Side-chain substitutions in a nanobody directed at regulatory protein GemA

The binder covered a largely helical surface of regulatory protein GemA, where methionine, alanine and aromatic side chains lay among charged residues. All structures and binding effects here were model predictions, and experiments might show otherwise.

Target sequence: MNRRNLDLSKIHIAKKDLGMDDDTYRALLVRVTGVRSAKDLTPKQVGQVLAEFTRLGWQPSKVKAKGRKAPAPVPDRAKLIAKVEAFLAEAKRPWEYVDAMAKRMFKVERAEWLDPVQLHKMVAALTYDARRNGRPER

Starting nanobody: QVKLEESGGGLVQAGGSLRLSCAASGSTSSIISMGWFRQAPGKEREFVADISVESGDPYYADSVKGRFTIYRDNYKNTVYLQMNSLKPEDTAVYYCNAWDYEELKDYWGQGTQVTVSS

Predicted complex (target, then binder):
Amino acid sequence: MNRRNLDLSKIHIAKKDLGMDDDTYRALLVRVTGVRSAKDLTPKQVGQVLAEFTRLGWQPSKVKAKGRKAPAPVPDRAKLIAKVEAFLAEAKRPWEYVDAMAKRMFKVERAEWLDPVQLHKMVAALTYDARRNGRPER
Amino acid sequence: QVKLEESGGGLVQAGGSLRLSCAASGSTSSIISMGWFRQAPGKEREFVADISVESGDPYYADSVKGRFTIYRDNYKNTVYLQMNSLKPEDTAVYYCNAWDYEELKDYWGQGTQVTVSS
Repeated sequence: MNRRNLDLSKIHIAKKDLGMDDDTYRALLVRVTGVRSAKDLTPKQVGQVLAEFTRLGWQPSKVKAKGRKAPAPVPDRAKLIAKVEAFLAEAKRPWEYVDAMAKRMFKVERAEWLDPVQLHKMVAALTYDARRNGRPER
Repeated sequence: QVKLEESGGGLVQAGGSLRLSCAASGSTSSIISMGWFRQAPGKEREFVADISVESGDPYYADSVKGRFTIYRDNYKNTVYLQMNSLKPEDTAVYYCNAWDYEELKDYWGQGTQVTVSS
């Protein structure tokens, strides 16, 4: 369907604009929709994925909007969120794990509500935790 | 418990440079980041820069990007802040900060004064 191809193109554009690697992207799809491939998304799930990209700092009207002024660059927050997604995917843990960490560390209910400094510390915590739980010193 | 000892503050003319040092001692094995905050008279303490202990990845406040560099000694629990192109608005007490993941708390140094004259 031509509409399906348009929906998949929007997801590809958002992934590219955010600088998201494939592993991080797949982790996002699984977390938000439960499926690993964009081709398996329903129209409702496409909207959920695009909404999540927007929460990560993607602003399609700011990058290539026709007839609109160019927006600000993609913020550093998207890169940090992508790192969190990669850690969760590798550890096979749900997003709620990071929400629990954010609540313990900073009293912030949702990890996506962390400010950039807190989010940087979250990535440091996930790196420390992965070393301690998954890999002894080589 | 962690003890943070700062050094390197002082008086410098606008456009000049200073390097701050912060040495951490004590039970430092679960410190996951170290960094700097600053507080000018009558203002709230504000973030300056942070560095991840494990990865060495830095993060900067917008106001200091391109002028300040945070880095860590590979063999010591010491973090440095190289401050270049200093401006009068950089005048503040600079505090070293360390975050302990297991205790879920910040540690703070005593502060070191940086004064930038015009």

Residues were numbered sequentially along each chain, without an antibody numbering scheme. Each trial altered the best design so far, termed the reference, which was initially the starting nanobody.

1. The substitution L104D replaced a CDR3 leucine that rested against target R104 and M105. The variant was predicted to bind far less avidly than the reference, and could not be placed reliably on the target. Although aspartate can pair with arginine, burying its charge against methionine probably cost too much.

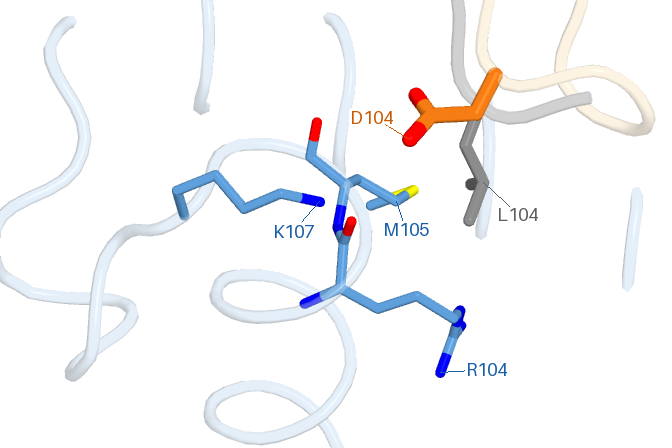
L104D is shown near target R104 and M105, with the old side chain gray, the new one orange and target residues blue. Each close-up shows one of several predicted models, with close polar atoms joined by dashes; only those that persist from model to model count as bonds in the text.

2. I32L/Y101D changed a CDR1 isoleucine touching target A124, A125 and Y128, and a CDR3 tyrosine touching target M101, M105, A125 and Y128. Modelled binding was much looser, with no dependable binding mode. Exchanging a ring for a charge on this nonpolar patch seemed the likelier cause, although neither substitution was isolated.

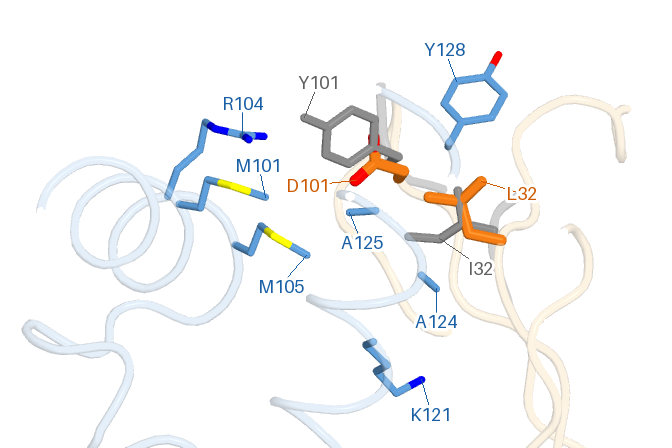
I32L/Y101D is shown with target M101, M105, A124, A125 and Y128.

3. Y59D removed a CDR2 ring that lay across target P116, V117 and H120. Given this substitution, the model expected greatly diminished binding and found no convincing arrangement of the complex. A short, charged side chain presumably could not cover the proline and valine.

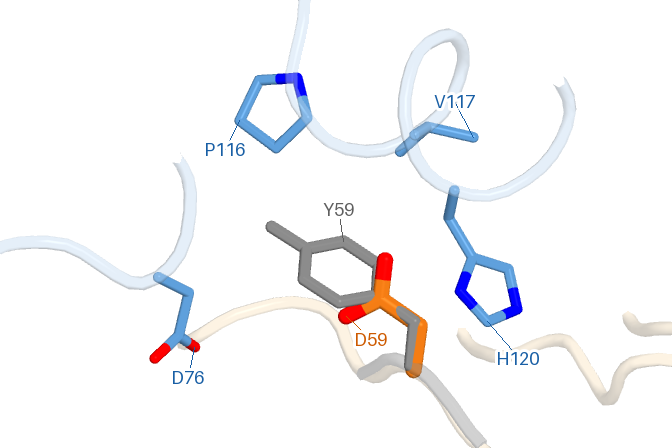
Y59D is overlaid on the earlier pose beside target P116, V117 and H120.

4. E54P replaced a CDR2 glutamate that touched target T127 and Y128 and formed a salt bridge with R131. The variant was predicted to bind more avidly and became the reference. Proline contacted target A124, T127 and Y128, with a backbone hydrogen bond to R131, while binder D50 stopped resting on target H120. The new contacts, and perhaps a stiffer loop, apparently outweighed the lost ion pair.

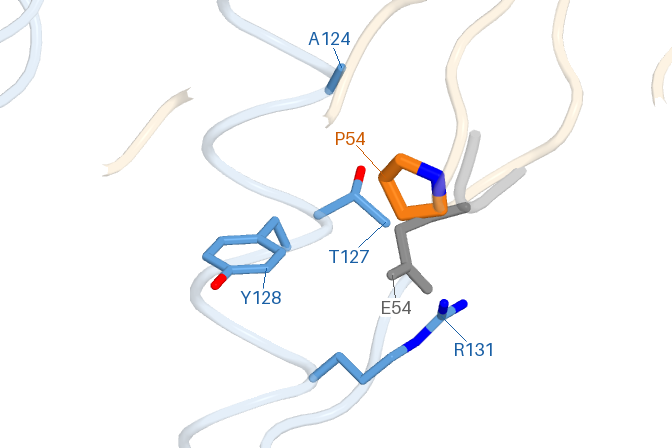
E54P is shown with target A124, T127, Y128 and R131.

5. I51K put lysine in place of a CDR2 isoleucine that only grazed target H120. Computed binding was far looser, and the binder's placement became uncertain. So marginal a contact did not explain the loss, which may have depended on the surrounding binder residues.

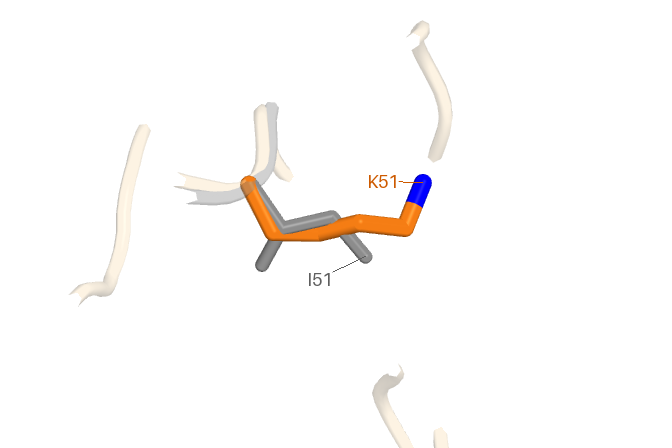
I51K is overlaid on the earlier pose, with no target residue close enough to draw.

6. S52F enlarged a CDR2 serine that brushed target H120 and A124. Binding was expected to be greatly diminished, and no reliable complex emerged. There was probably too little room for a rigid ring so near the target helix.

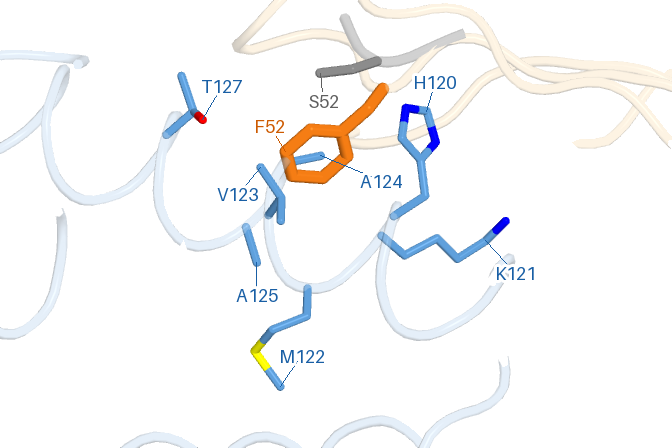
S52F is overlaid on the earlier pose beside target H120, A124 and their neighbours.

7. S30W/I51K altered a CDR1 serine in light contact with target Y128, along with the isoleucine near target H120. The variant was predicted to bind far less avidly, without a settled position on the target. Because I51K alone had done likewise, the trial revealed little about tryptophan.

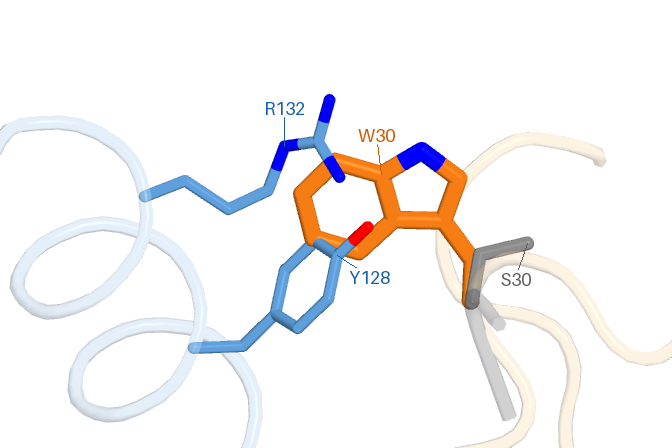
S30W is overlaid on the earlier pose near target Y128 and R132.

8. P54I/Y59F replaced the proline against target A124, T127 and Y128 and removed the hydroxyl from the tyrosine over target P116, V117 and H120. Modelled binding was much looser. Phenylalanine kept the tyrosine's partners, and isoleucine kept the backbone bond to target R131 but lost A124. These modest differences did not account for so large a decline, and neither substitution could be singled out.

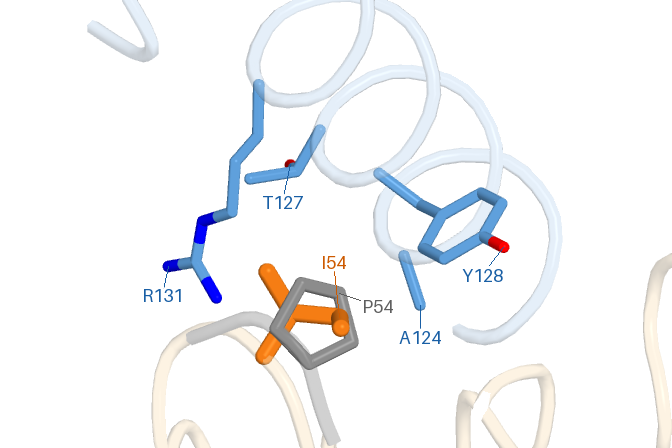
P54I is shown with target A124, T127, Y128 and R131.

9. S30W/S33L enlarged two CDR1 serines, the first skimming target Y128 and the second lying against target K121. The model expected improved binding, and the pair entered the reference. Tryptophan settled against Y128, and leucine against H120 and K121. Binder D106 replaced D50 as the salt-bridge partner of K121, binder Y101 gained a hydrogen bond to target D129, and binder Y59 left target V117. Greater nonpolar burial plausibly helped, although the substitutions' separate shares were unresolved.

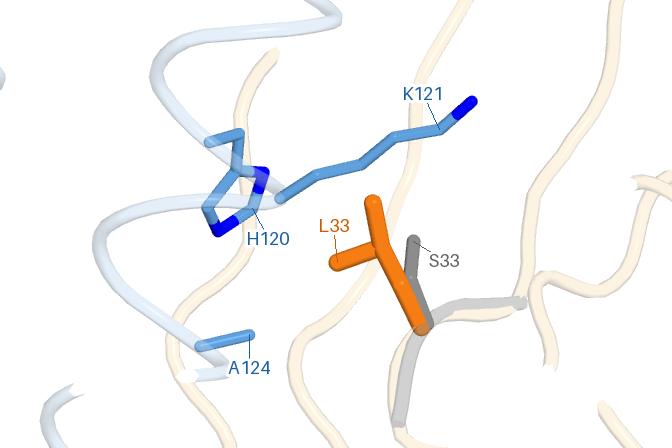
S33L is shown with target H120, K121 and A124, the old binder overlaid on the new pose.

10. Y101F removed the hydroxyl from the CDR3 tyrosine that contacted target M105, A125 and Y128 and hydrogen-bonded to D129. The variant was predicted to bind about as avidly as the reference, which was retained. Phenylalanine lost only D129, while binder F47 gained contact with target H120. The ring thus appeared to matter more than the hydrogen bond.

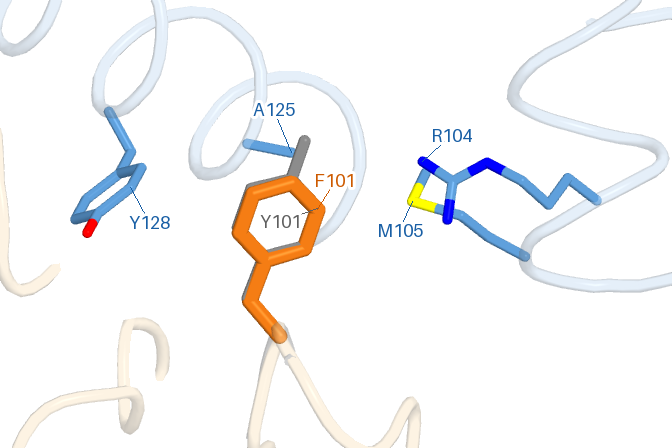
Y101F is shown with target M105, A125 and Y128, the old binder overlaid on the new pose.

11. S52W introduced tryptophan at the serine lightly touching target H120 and A124. Computed binding was looser. The indole reached target A124, T127 and Y128, and binder L33 gained A124, but binder P54 lost A124 and T127 and binder I32 lost A125. The ring seemed to displace its neighbours, consistent with the crowding inferred for phenylalanine.

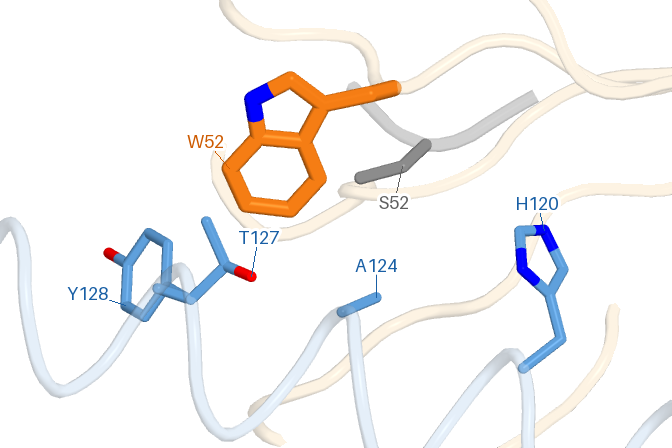
S52W is shown with target H120, A124, T127 and Y128.

12. W99P replaced a CDR3 tryptophan seated against target M105, F106 and K121. The model expected sharply diminished binding and gave no trustworthy placement. Proline could not supply the indole's broad surface and may also have distorted the loop.

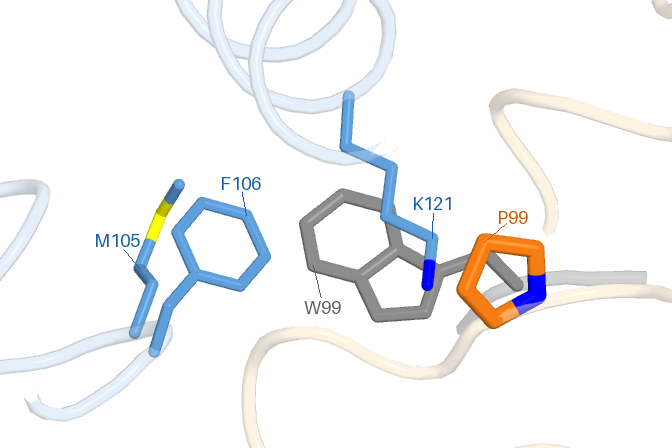
W99P is overlaid on the earlier pose beside target M105, F106 and K121.

13. P54H exchanged the proline that touched target A124, T127 and Y128 and bonded to R131 through its backbone. The variant was predicted to bind more avidly and became the reference. Histidine lay against Y128 and R131, keeping the backbone bond and adding a further hydrogen bond to R131. Binder L33 also reached target A124, and binder F47 reached H120. A flat, polar ring may have suited the neighbouring tyrosine and arginine.

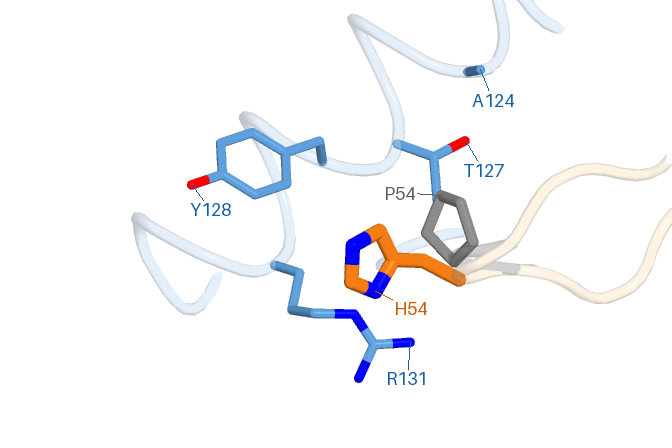
P54H is shown with target A124, T127, Y128 and R131.

14. P58T changed a CDR2 proline that had no persistent contact with the target. Modelled binding was essentially like that of the reference, so proline stayed. Threonine made no lasting contact either, suggesting that this position contributed little.

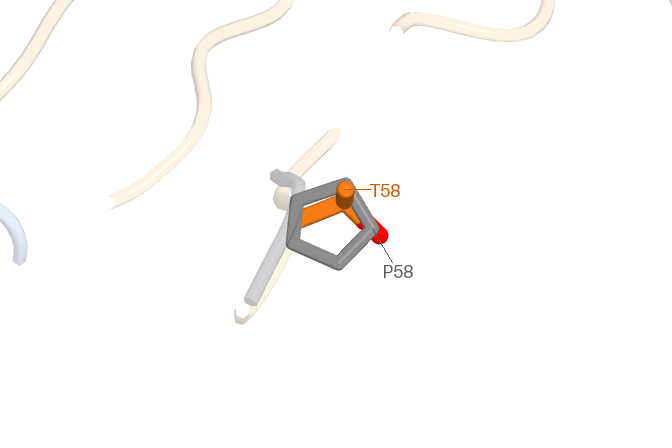
P58T is shown, with no target residue close enough to draw.

15. W30S/H54E restored two starting residues, replacing the tryptophan on target Y128 and the histidine against Y128 and R131. Binding was expected to be greatly diminished. Serine lost hold of Y128, whereas glutamate kept both partners and formed a salt bridge with R131. That ion pair apparently could not compensate for losing both rings, whose individual contributions were not separated.

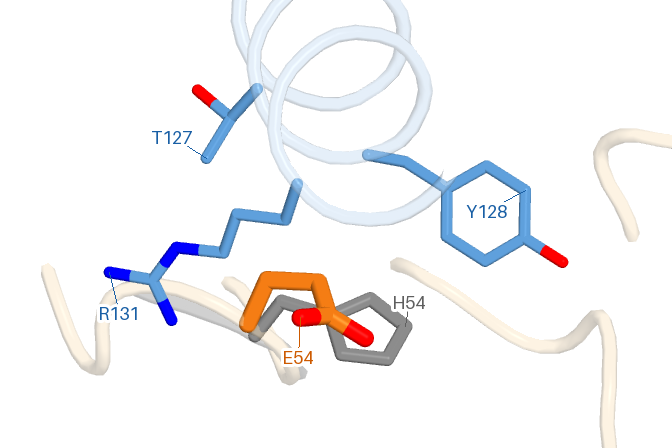
H54E is shown with target T127, Y128 and R131.

16. I51K/H54P changed the isoleucine, by then without a steady target contact, and the histidine against target Y128 and R131. The variant was predicted to bind about as avidly as the reference and was not adopted. Lysine stayed clear of the target, proline touched only R131, and binder Y101 no longer pressed against target D129. The contacts did not explain why two previously unfavorable choices were tolerated together, although the enlarged CDR1 residues may have cushioned the effect of lysine.

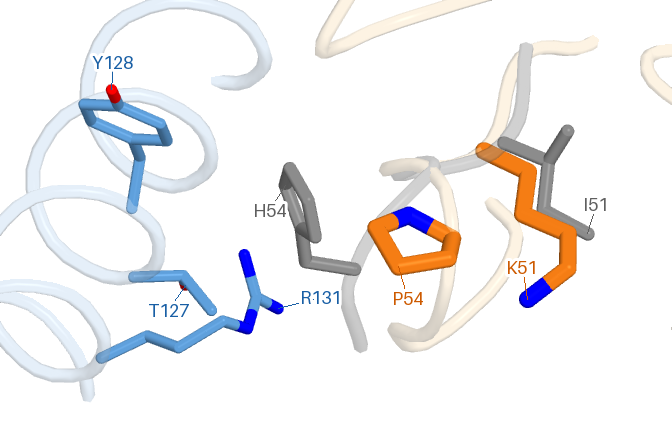
I51K/H54P is shown with target T127, Y128 and R131.

17. H54Q/Y101I replaced the histidine against target Y128 and R131 and the tyrosine spanning target M105, A125, Y128 and D129. Computed binding was far looser. Glutamine kept both partners but only the backbone bond to R131, and isoleucine lost M105 and D129. Binder I32 also left target A125, and binder F47 left H120. Poorer coverage without the tyrosine ring was a plausible cause, though glutamine may have contributed.

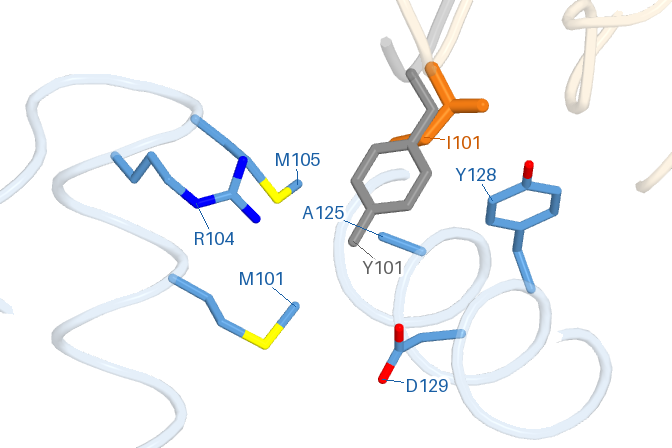
Y101I is shown with target M105, A125, Y128 and D129.

The best design came from trial 13 and carried S30W/S33L/E54H relative to the start. Its interface was modelled with confidence, and its predicted binding was far stronger than that of the starting nanobody.

Final nanobody: QVKLEESGGGLVQAGGSLRLSCAASGSTSWIILMGWFRQAPGKEREFVADISVHSGDPYYADSVKGRFTIYRDNYKNTVYLQMNSLKPEDTAVYYCNAWDYEELKDYWGQGTQVTVSS

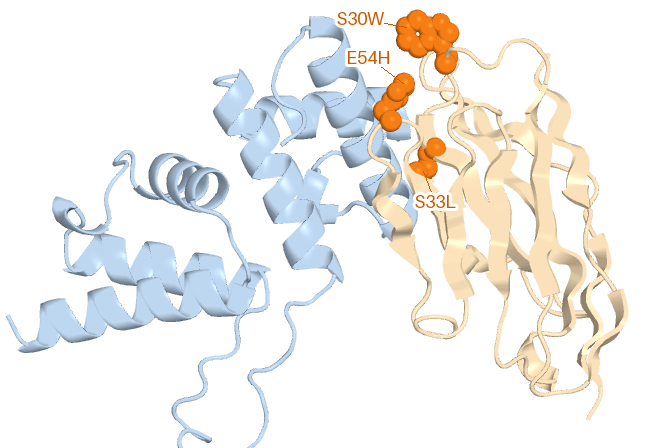
The final complex is shown with the target pale blue, the binder pale orange and side chains differing from the start as orange spheres.

Overall, the predictions favored nonpolar and aromatic coverage of target M105 and the helical face from H120 to R131. Around M105, this meant tryptophan at binder position 99, leucine at 104 and an aromatic ring at 101, with the hydroxyl optional. Binder W30, I32 and L33 covered target H120, K121, A124, A125 and Y128, while binder Y59 lay against target L80 and H120. At binder position 54, beside target Y128 and R131, histidine was preferred, with proline a workable alternative. Salt bridges joined binder D57, K65 and D106 to target K83, D76 and K121, respectively, but these binder residues were never varied.

The predictions disfavored aspartate in place of binder Y59 or L104, proline at 99 and bulky rings at 52. Both variants lacking a ring at 101 fared poorly, although each carried another substitution, and lysine at 51 was tolerated in only one background. On this surface, close packing and hydrogen bonding generally appeared more valuable than an additional charge.